# Minibinder design against hemolysin-coregulated protein

The target was hemolysin-coregulated protein from Alteromonadales.

Target sequence: MAIYLEFEGIKGNVTAEGFENHVLVDSVSFGVSRGLTMESGKMANREVGKPNVSEVSLTKKADNSVSALFKEAVSGSSGKKVTLKFVRTGSDKVEEFMQYALQDCLVSSYHIAADGDEEPTENLTLSFSKCEINYTDYDGSNKSGSPQRAGYDLTSAKAL

Starting binder sequence: GRLFTEEELRERVRAISGNSPNLTVTMERVPNPGAADPDRPSYELSMVKKARADGTAREQRFHMRGNARFAQLFIELLEEALRQ

This is the structural model for those sequences.
Amino acid sequence: MAIYLEFEGIKGNVTAEGFENHVLVDSVSFGVSRGLTMESGKMANREVGKPNVSEVSLTKKADNSVSALFKEAVSGSSGKKVTLKFVRTGSDKVEEFMQYALQDCLVSSYHIAADGDEEPTENLTLSFSKCEINYTDYDGSNKSGSPQRAGYDLTSAKAL
Amino acid sequence: GRLFTEEELRERVRAISGNSPNLTVTMERVPNPGAADPDRPSYELSMVKKARADGTAREQRFHMRGNARFAQLFIELLEEALRQ
């Protein structure tokens, strides 16, 4: 499995067919949480809070996208479209099985470190106003299934 | 280009902060215990760009750790980005 990043206007080093110039990502994390409270006593009474969606955090090795991503973190002010693509080896080529599409995306933080003689490692966080998750469910034969969609609009606190 | 001295790099960082009131930029010398030469210094360069009071811009941050050449690269990139 690999993670490819498509950041509007930014090129990376990926050469896989169909994913040329994407940025290779080592890890991605994000979460959704909500508060739940139960009133003490005999009756189960639950207060359900609105979901909190974290910024996306990712790690990558340094590549030719360094200067462009840095410029986004320093001076980027208009949100961009950013898509994280989760791919796997199919029968003939690399196939996307999930993507996380972010709208109005800014690089909210950028960290880069080179320790000793090791390759530089980058950590980024991405702020966004809307997200959509698309998942293709394969039936175990590595065939494309019907896409599944889920999304959330952070500006309105509504499901898409 | 040539490698600047630590003092030259600090002067450039001070100039960036002085010319950019919405930014705080600092550079600190730090240990580099993983290096082949333990006496060779590393630097941490940090930037915080403040959010705008009218809510139209979010806080943005940059952090870098590396040797003097790496720090110089990011100081030069920061200078270029701010000229835009």

All structures and binding outcomes were computed, and none was tested by experiment.

## Helix 2 and the strand pairing

The first candidate combined E59->A and F70->I. Binder E59 had grazed target S108, and binder F70, in helix 2, had rested against target I112, A114 and P120. The predicted consequence was weakened binding. No reliable complex emerged, though isoleucine's branching near the backbone may have suited the helix poorly.

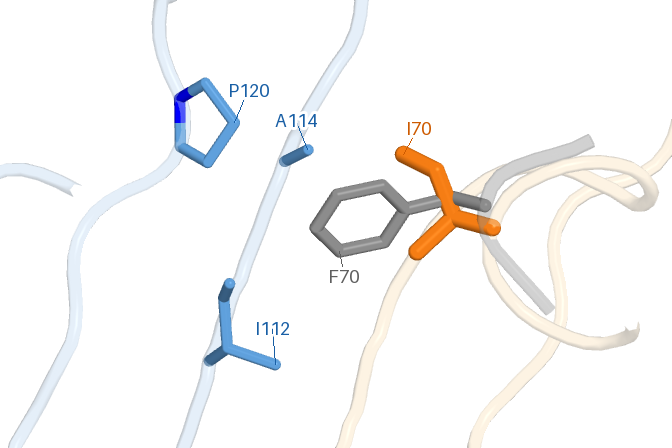
Binder F70->I beside target I112, A114 and P120, with the old side chain gray, the new one orange and target residues blue. Only one of the repeated predictions is pictured each time, with dashes for its possible hydrogen bonds; the description keeps to bonds found in a majority of the models.

Next came K49->M, F70->V and L82->F. Binder K49 had hydrogen-bonded to the backbone of target V74, binder L82 had touched the same valine, and binder F70 had lain on the patch around target I112. Binding dropped, per the model, and the binder's placement was uncertain. Methionine could not replace lysine's hydrogen bond, and valine, like isoleucine, disfavors helices.

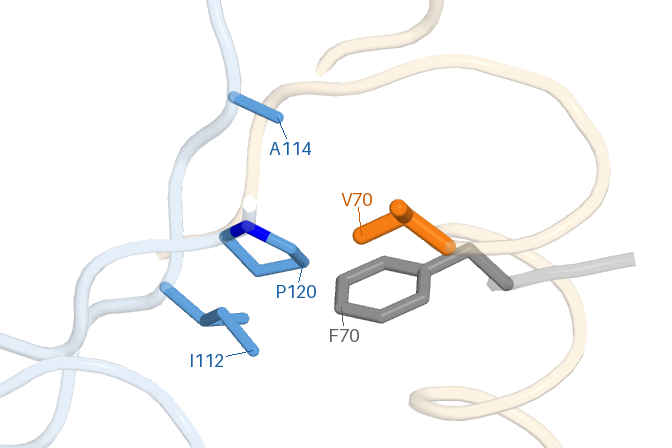
Binder F70->V beside target I112, A114 and P120.

Another candidate carried A36->M, E59->N and F62->D. In the binder's loops, A36 had made no lasting contact and E59 had skimmed target S108, while F62 in strand 3 had nestled against target F70 and Y110. Due to these changes, the predicted interaction was undermined. No dependable pose resulted, plausibly because burying a charge against aromatic rings is costly.

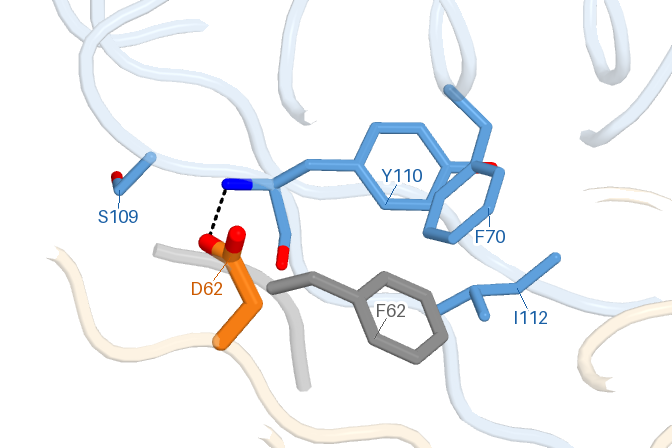
Binder F62->D among target F70, S109, Y110 and I112.

Q60->L, R65->V and G66->M all fell in strand 3. Binder Q60 had hydrogen-bonded to the backbone of target E72, A73, G76 and V107. Binder R65 had paired with the backbone of target I112 and A114 and formed a salt bridge with D115, while binder G66 had brushed target A114. The changes probably left the binder less tightly bound in the model. Its position was unresolved, perhaps because nonpolar side chains could not replace the polar ones.

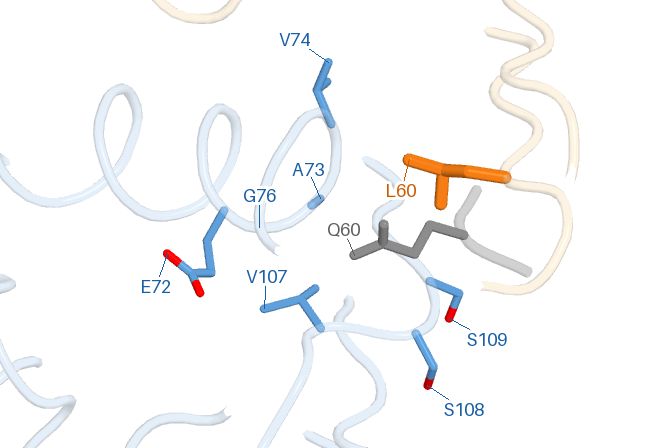
Binder Q60->L near target E72, A73, G76 and V107.

The following candidate made Q60->R and H63->N. Binder Q60 had engaged the backbone around the end of a target helix, and binder H63 had paired with target Y110 and I112 while leaning on H111. With both in place, the binder was predicted to outbind the parent sequence, and it became the new parent.

R60 kept the bonds to target E72, A73 and G76 but not V107, and N63 retained the histidine's contacts. Binder R58 traded target L106 for a salt bridge with target E55, and binder E80 came to rest on target K71. Arginine's charge may have suited the exposed carbonyls at the helix end, although neither change was tested alone.

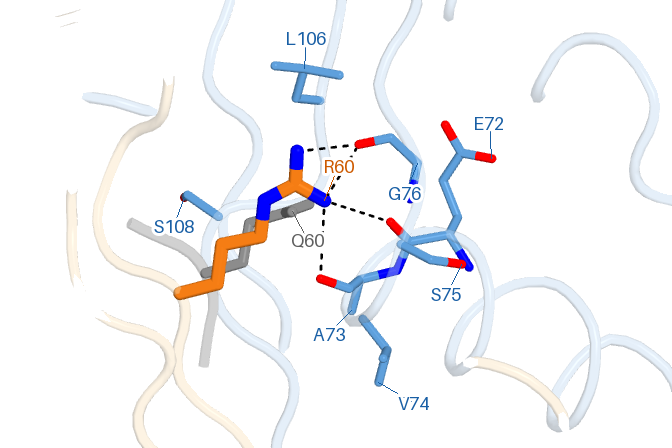
Binder Q60->R near target E72, A73 and G76.

## Strand 3 and its neighbors

Of V25->L, R58->P and R83->A, only the loop change affected a contacting residue, binder R58 having been bridged to target E55. Predicted binding went up, and all three were carried forward. P58 settled on target L106, L25 and A83 made no stable contact, and binder M47 lost target V74. Proline may have stiffened the loop entering strand 3, but its share of the gain was unknown.

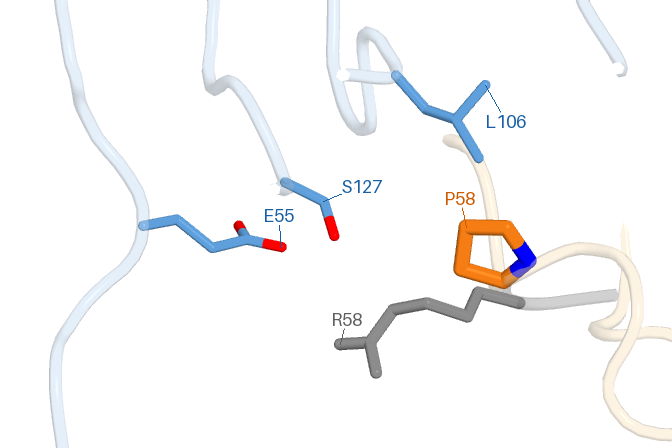
Binder R58->P near target E55, L106 and S127.

R60->Y, F62->M and L78->A were made together. Binder R60 had bonded to the target's helix end, binder F62 had touched target F70 and Y110, and binder L78 had covered target F70 and V74. The consequence was greatly weakened binding in the prediction, with no credible complex. Tyrosine probably could not reproduce arginine's bonds, and alanine would have left a hydrophobic surface underfilled.

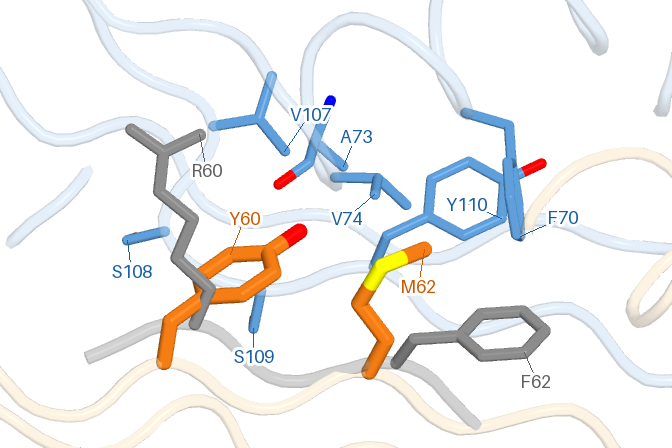
Binder R60->Y and F62->M near target F70, A73, V74 and Y110.

P58->R, E59->K and L78->Y were then tried. Binder P58 had sat on target L106, binder E59 had grazed target S108, and binder L78 had lain against target F70 and V74. Modelled binding fell sharply, and no arrangement was trustworthy. Tyrosine may have been too bulky at 78, though the loop also lost its proline.

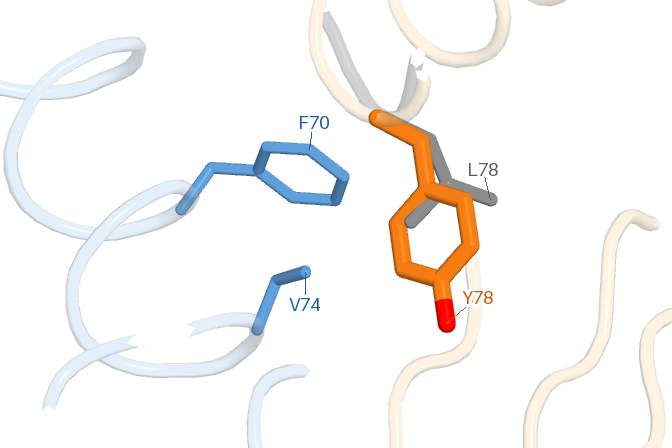
Binder L78->Y beside target F70 and V74.

The next candidate paired N32->Q with F62->M. Binder N32, in a loop, had hydrogen-bonded to the backbone of target G116, and binder F62 had met target F70 and Y110. These changes undermined the computed interaction. Q32 lost its bond. M62 additionally reached target A73 and V74, but binder F74 and L77 lost target V66 and S67, respectively. The aromatic ring may have seated the surrounding residues better than a flexible chain did.

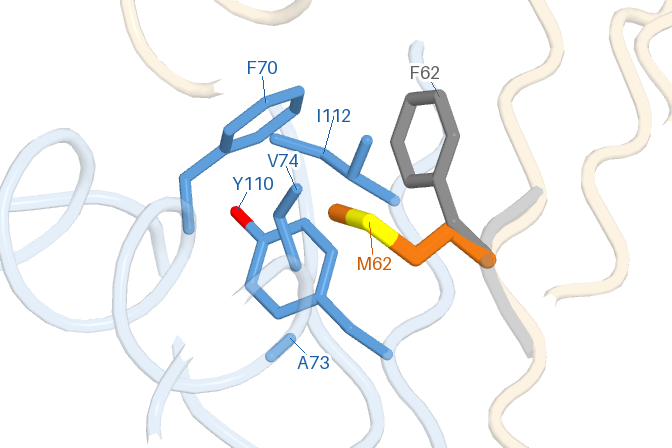
Binder F62->M among target F70, A73, V74, Y110 and I112.

R65->K and E80->D both conserved charge. Besides its strand pairing, binder R65 had touched target A113 and bridged to D115, while binder E80 had both lain along and bridged to target K71. The pair probably loosened binding, according to the prediction. K65 kept only the backbone pairing, D80 kept only the salt bridge, and binder N32 lost target G116. Reach and shape apparently mattered in addition to charge.

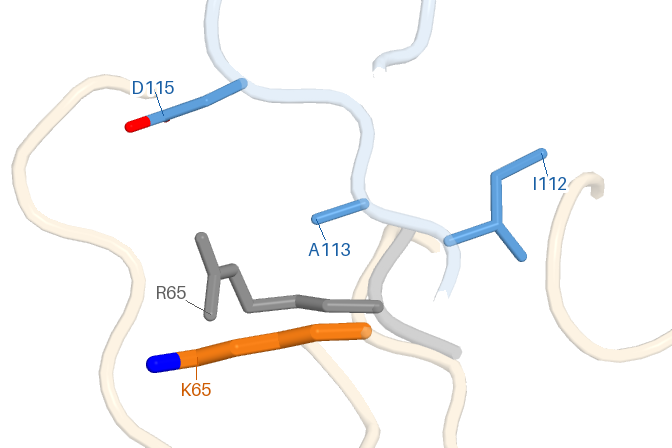
Binder R65->K near target I112, A113 and D115.

A further candidate introduced R61->K, F74->W and A81->R. Binder R61 had paired with target S108 and Y110, binder F74 had contacted target V66, F70 and I112, and binder A81 had faced target K71 and V74. With these in place, the binder appeared far weaker than the parent sequence in the model.

K61 and W74 kept their predecessors' contacts, while R81 exchanged target V74 for S75, to which it hydrogen-bonded. Binder N32, R60 and L77 lost target G116, A73 and S67, respectively. The larger helix residues may have wedged the surfaces apart.

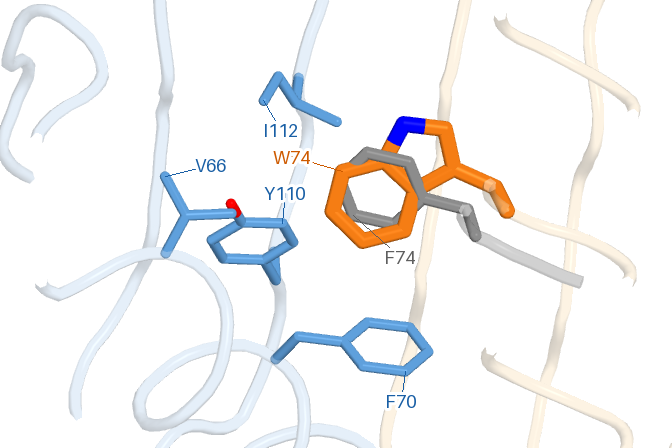
Binder F74->W among target V66, F70, Y110 and I112.

A36->H, R65->M and A81->Y followed. Binder A36 had brushed target D117, binder R65 had bridged to target D115, and binder A81 had fitted against target K71 and V74. Predicted binding went down steeply, and the model found no convincing placement. Methionine could not form the salt bridge, and tyrosine may have crowded the space at 81.

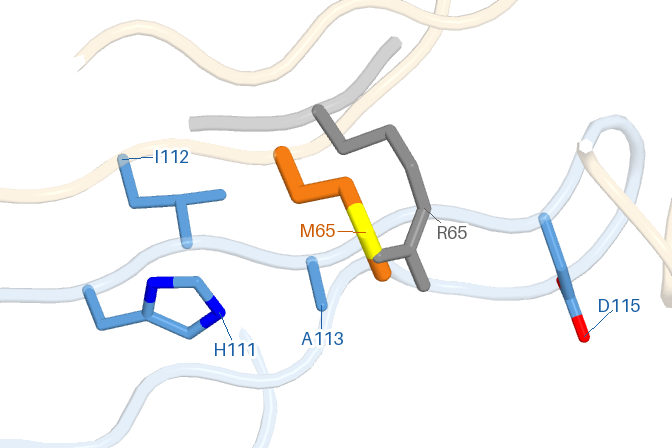
Binder R65->M near target H111, I112, A113 and D115.

R61->N, N63->S and R65->V altered one face of strand 3, where the old side chains had met target S109, H111, and A113 with D115, respectively. The expected consequence was much weaker binding. The backbone pairing survived, but N61 lost target S109, S63 hydrogen-bonded to target H111 instead of resting on it, and V65 lost the salt bridge. Binder M47 regained target V74, while binder N32 lost target G116. Strand pairing evidently needed support from the side chains.

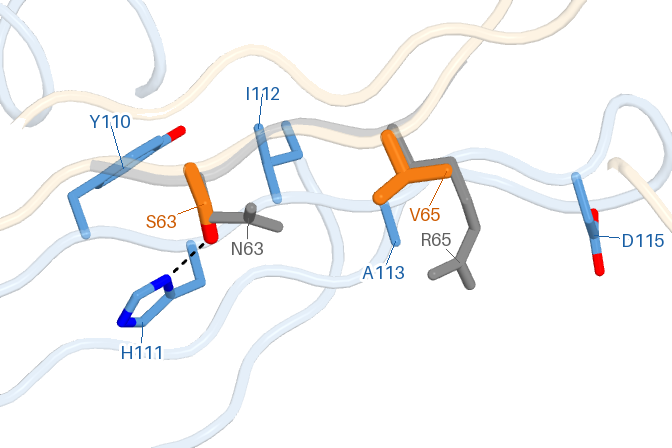
Binder R65->V and N63->S near target Y110, H111, I112, A113 and D115.

## Helix 2 and the outlying loops

R40->E and F70->L were tried next. Binder R40, in a loop, had made no persistent contact, whereas binder F70 had pressed on target I112, A114 and P120. Binding rose greatly, per the model, and this candidate became the parent sequence. E40 made no stable contact and L70 only grazed target A114, so the contacts did not explain the gain. Leucine may have relieved crowding while suiting the helix better than isoleucine or valine.

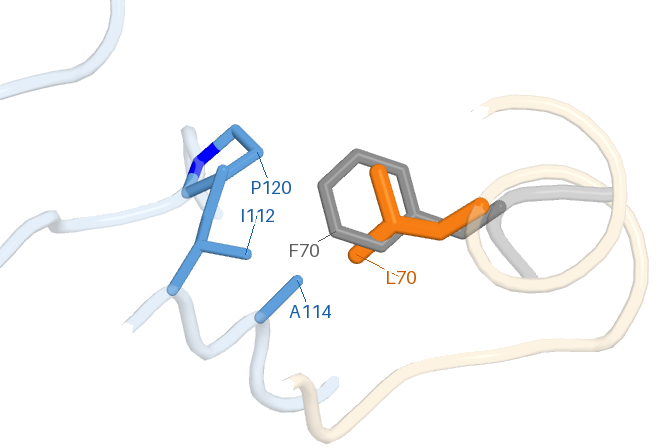
Binder F70->L beside target I112, A114 and P120.

Another candidate combined N63->L, F74->K and E80->D. The side chain of binder N63 had hydrogen-bonded to target H111, binder F74 had sat among target V66, F70, Y110 and I112, and binder E80 had bridged to target K71. Due to these changes, the predicted interaction was severely undermined. No reliable pose was obtained. Lysine in the hydrophobic center was a likely cause, and leucine also removed a hydrogen-bonding side chain.

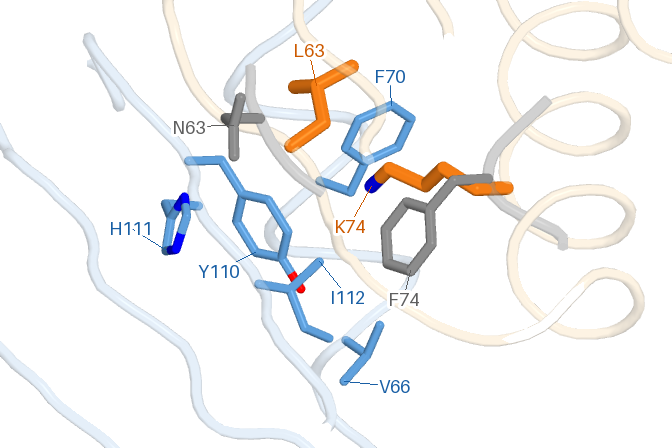
Binder F74->K and N63->L, overlaid on the parent's pose, near target V66, F70, Y110, H111 and I112.

A53->P and T56->S, both in a loop, were combined with L70->F. Binder A53 had lacked a stable contact, binder T56 had skimmed target L106, and binder L70 had grazed target A114. The modelled binder probably held the target less tightly. The loop contacts were unchanged, and binder F70 recovered target I112, A114 and P120, but binder M64 lost target I112. The ring may have displaced its neighbor.

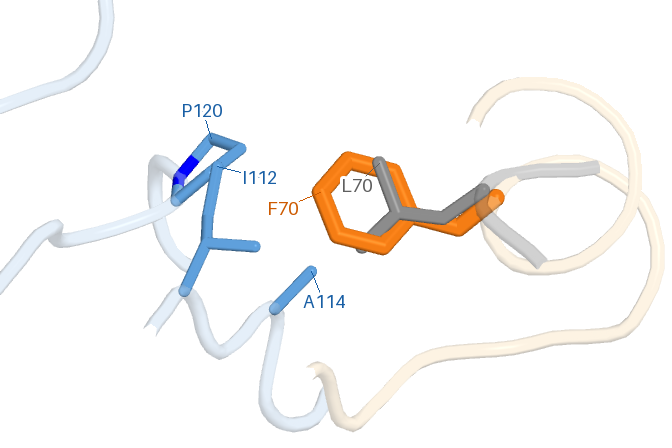
Binder L70->F beside target I112, A114 and P120.

L70->F was also paired with G34->N. Binder L70 and G34 had only lightly touched target A114 and G116, respectively. With both changes in place, the binder was predicted to underperform the parent sequence. Binder F70 again filled its old patch and N34 met target D115, but binder N63 lost its hydrogen bond to target H111. Phenylalanine, common to both candidates, may have disturbed strand 3.

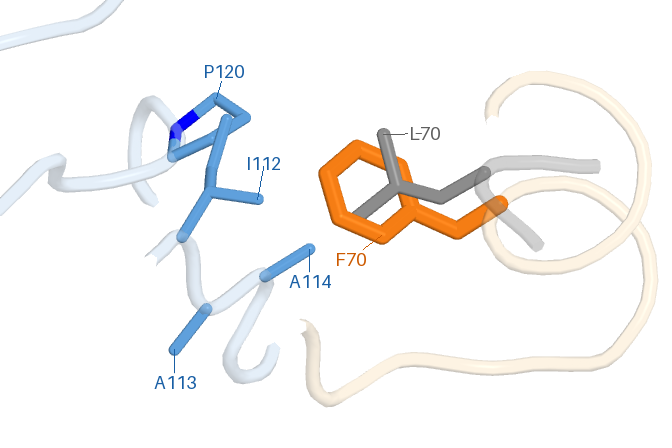
Binder L70->F near target I112, A113, A114 and P120.

G34->N and A53->P were then combined. Binder G34 had brushed target G116, and binder A53 had made no lasting contact. Predicted binding stayed about level, and the parent sequence was retained. N34 formed a backbone hydrogen bond with target G116, while P53 stayed clear of the target. This neutral result pointed to L70->F as the likely liability in the two preceding candidates.

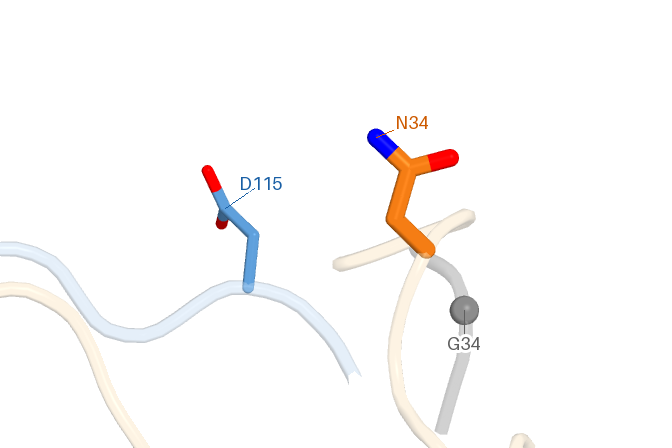
Binder G34->N near target D115.

## The interface as a whole

The best design carried V25->L, R40->E, R58->P, Q60->R, H63->N, F70->L and R83->A. It had a confidently modelled interface and was predicted to bind far better than the starting binder.

Final binder sequence: GRLFTEEELRERVRAISGNSPNLTLTMERVPNPGAADPDEPSYELSMVKKARADGTAPERRFNMRGNARLAQLFIELLEEALAQ

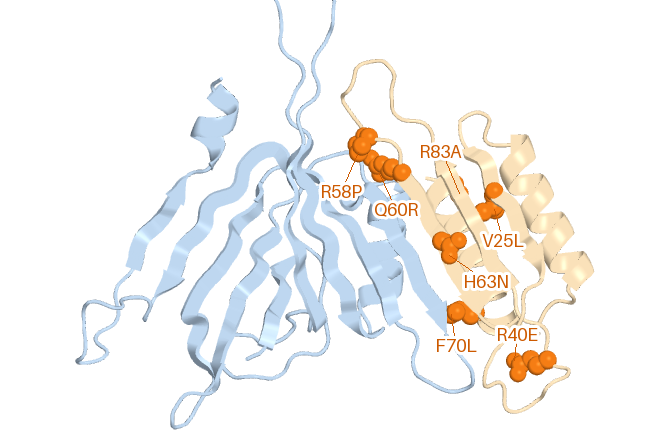
The final complex, with the target pale blue, the binder pale orange and side chains that differ from the start as orange spheres.

The predictions favored a binder strand paired with target S108 to A114 through binder positions 61, 63 and 65. Preferred side chains were arginine at 61, asparagine at 63 beside target H111, and arginine at 65 to reach target D115. Binder R60 and K49 bonded to the backbone at the target's helix end, E80 bridged to target K71, and P58 covered target L106.

The favored hydrophobic core placed binder F62, M64, F74, L77, L78 and L82 over target V66, F70, V74, Y110 and I112, with a small alanine at binder position 81. At binder position 70, leucine was preferred to phenylalanine despite touching less of the target.

Most changes were tested in groups, so individual effects remained inferences. With that limit, the predictions argued against charges in the core, bulkier residues at binder positions 74, 78 and 81, alanine at 78, isoleucine or valine at 70, and loss of the arginines at 60 and 65.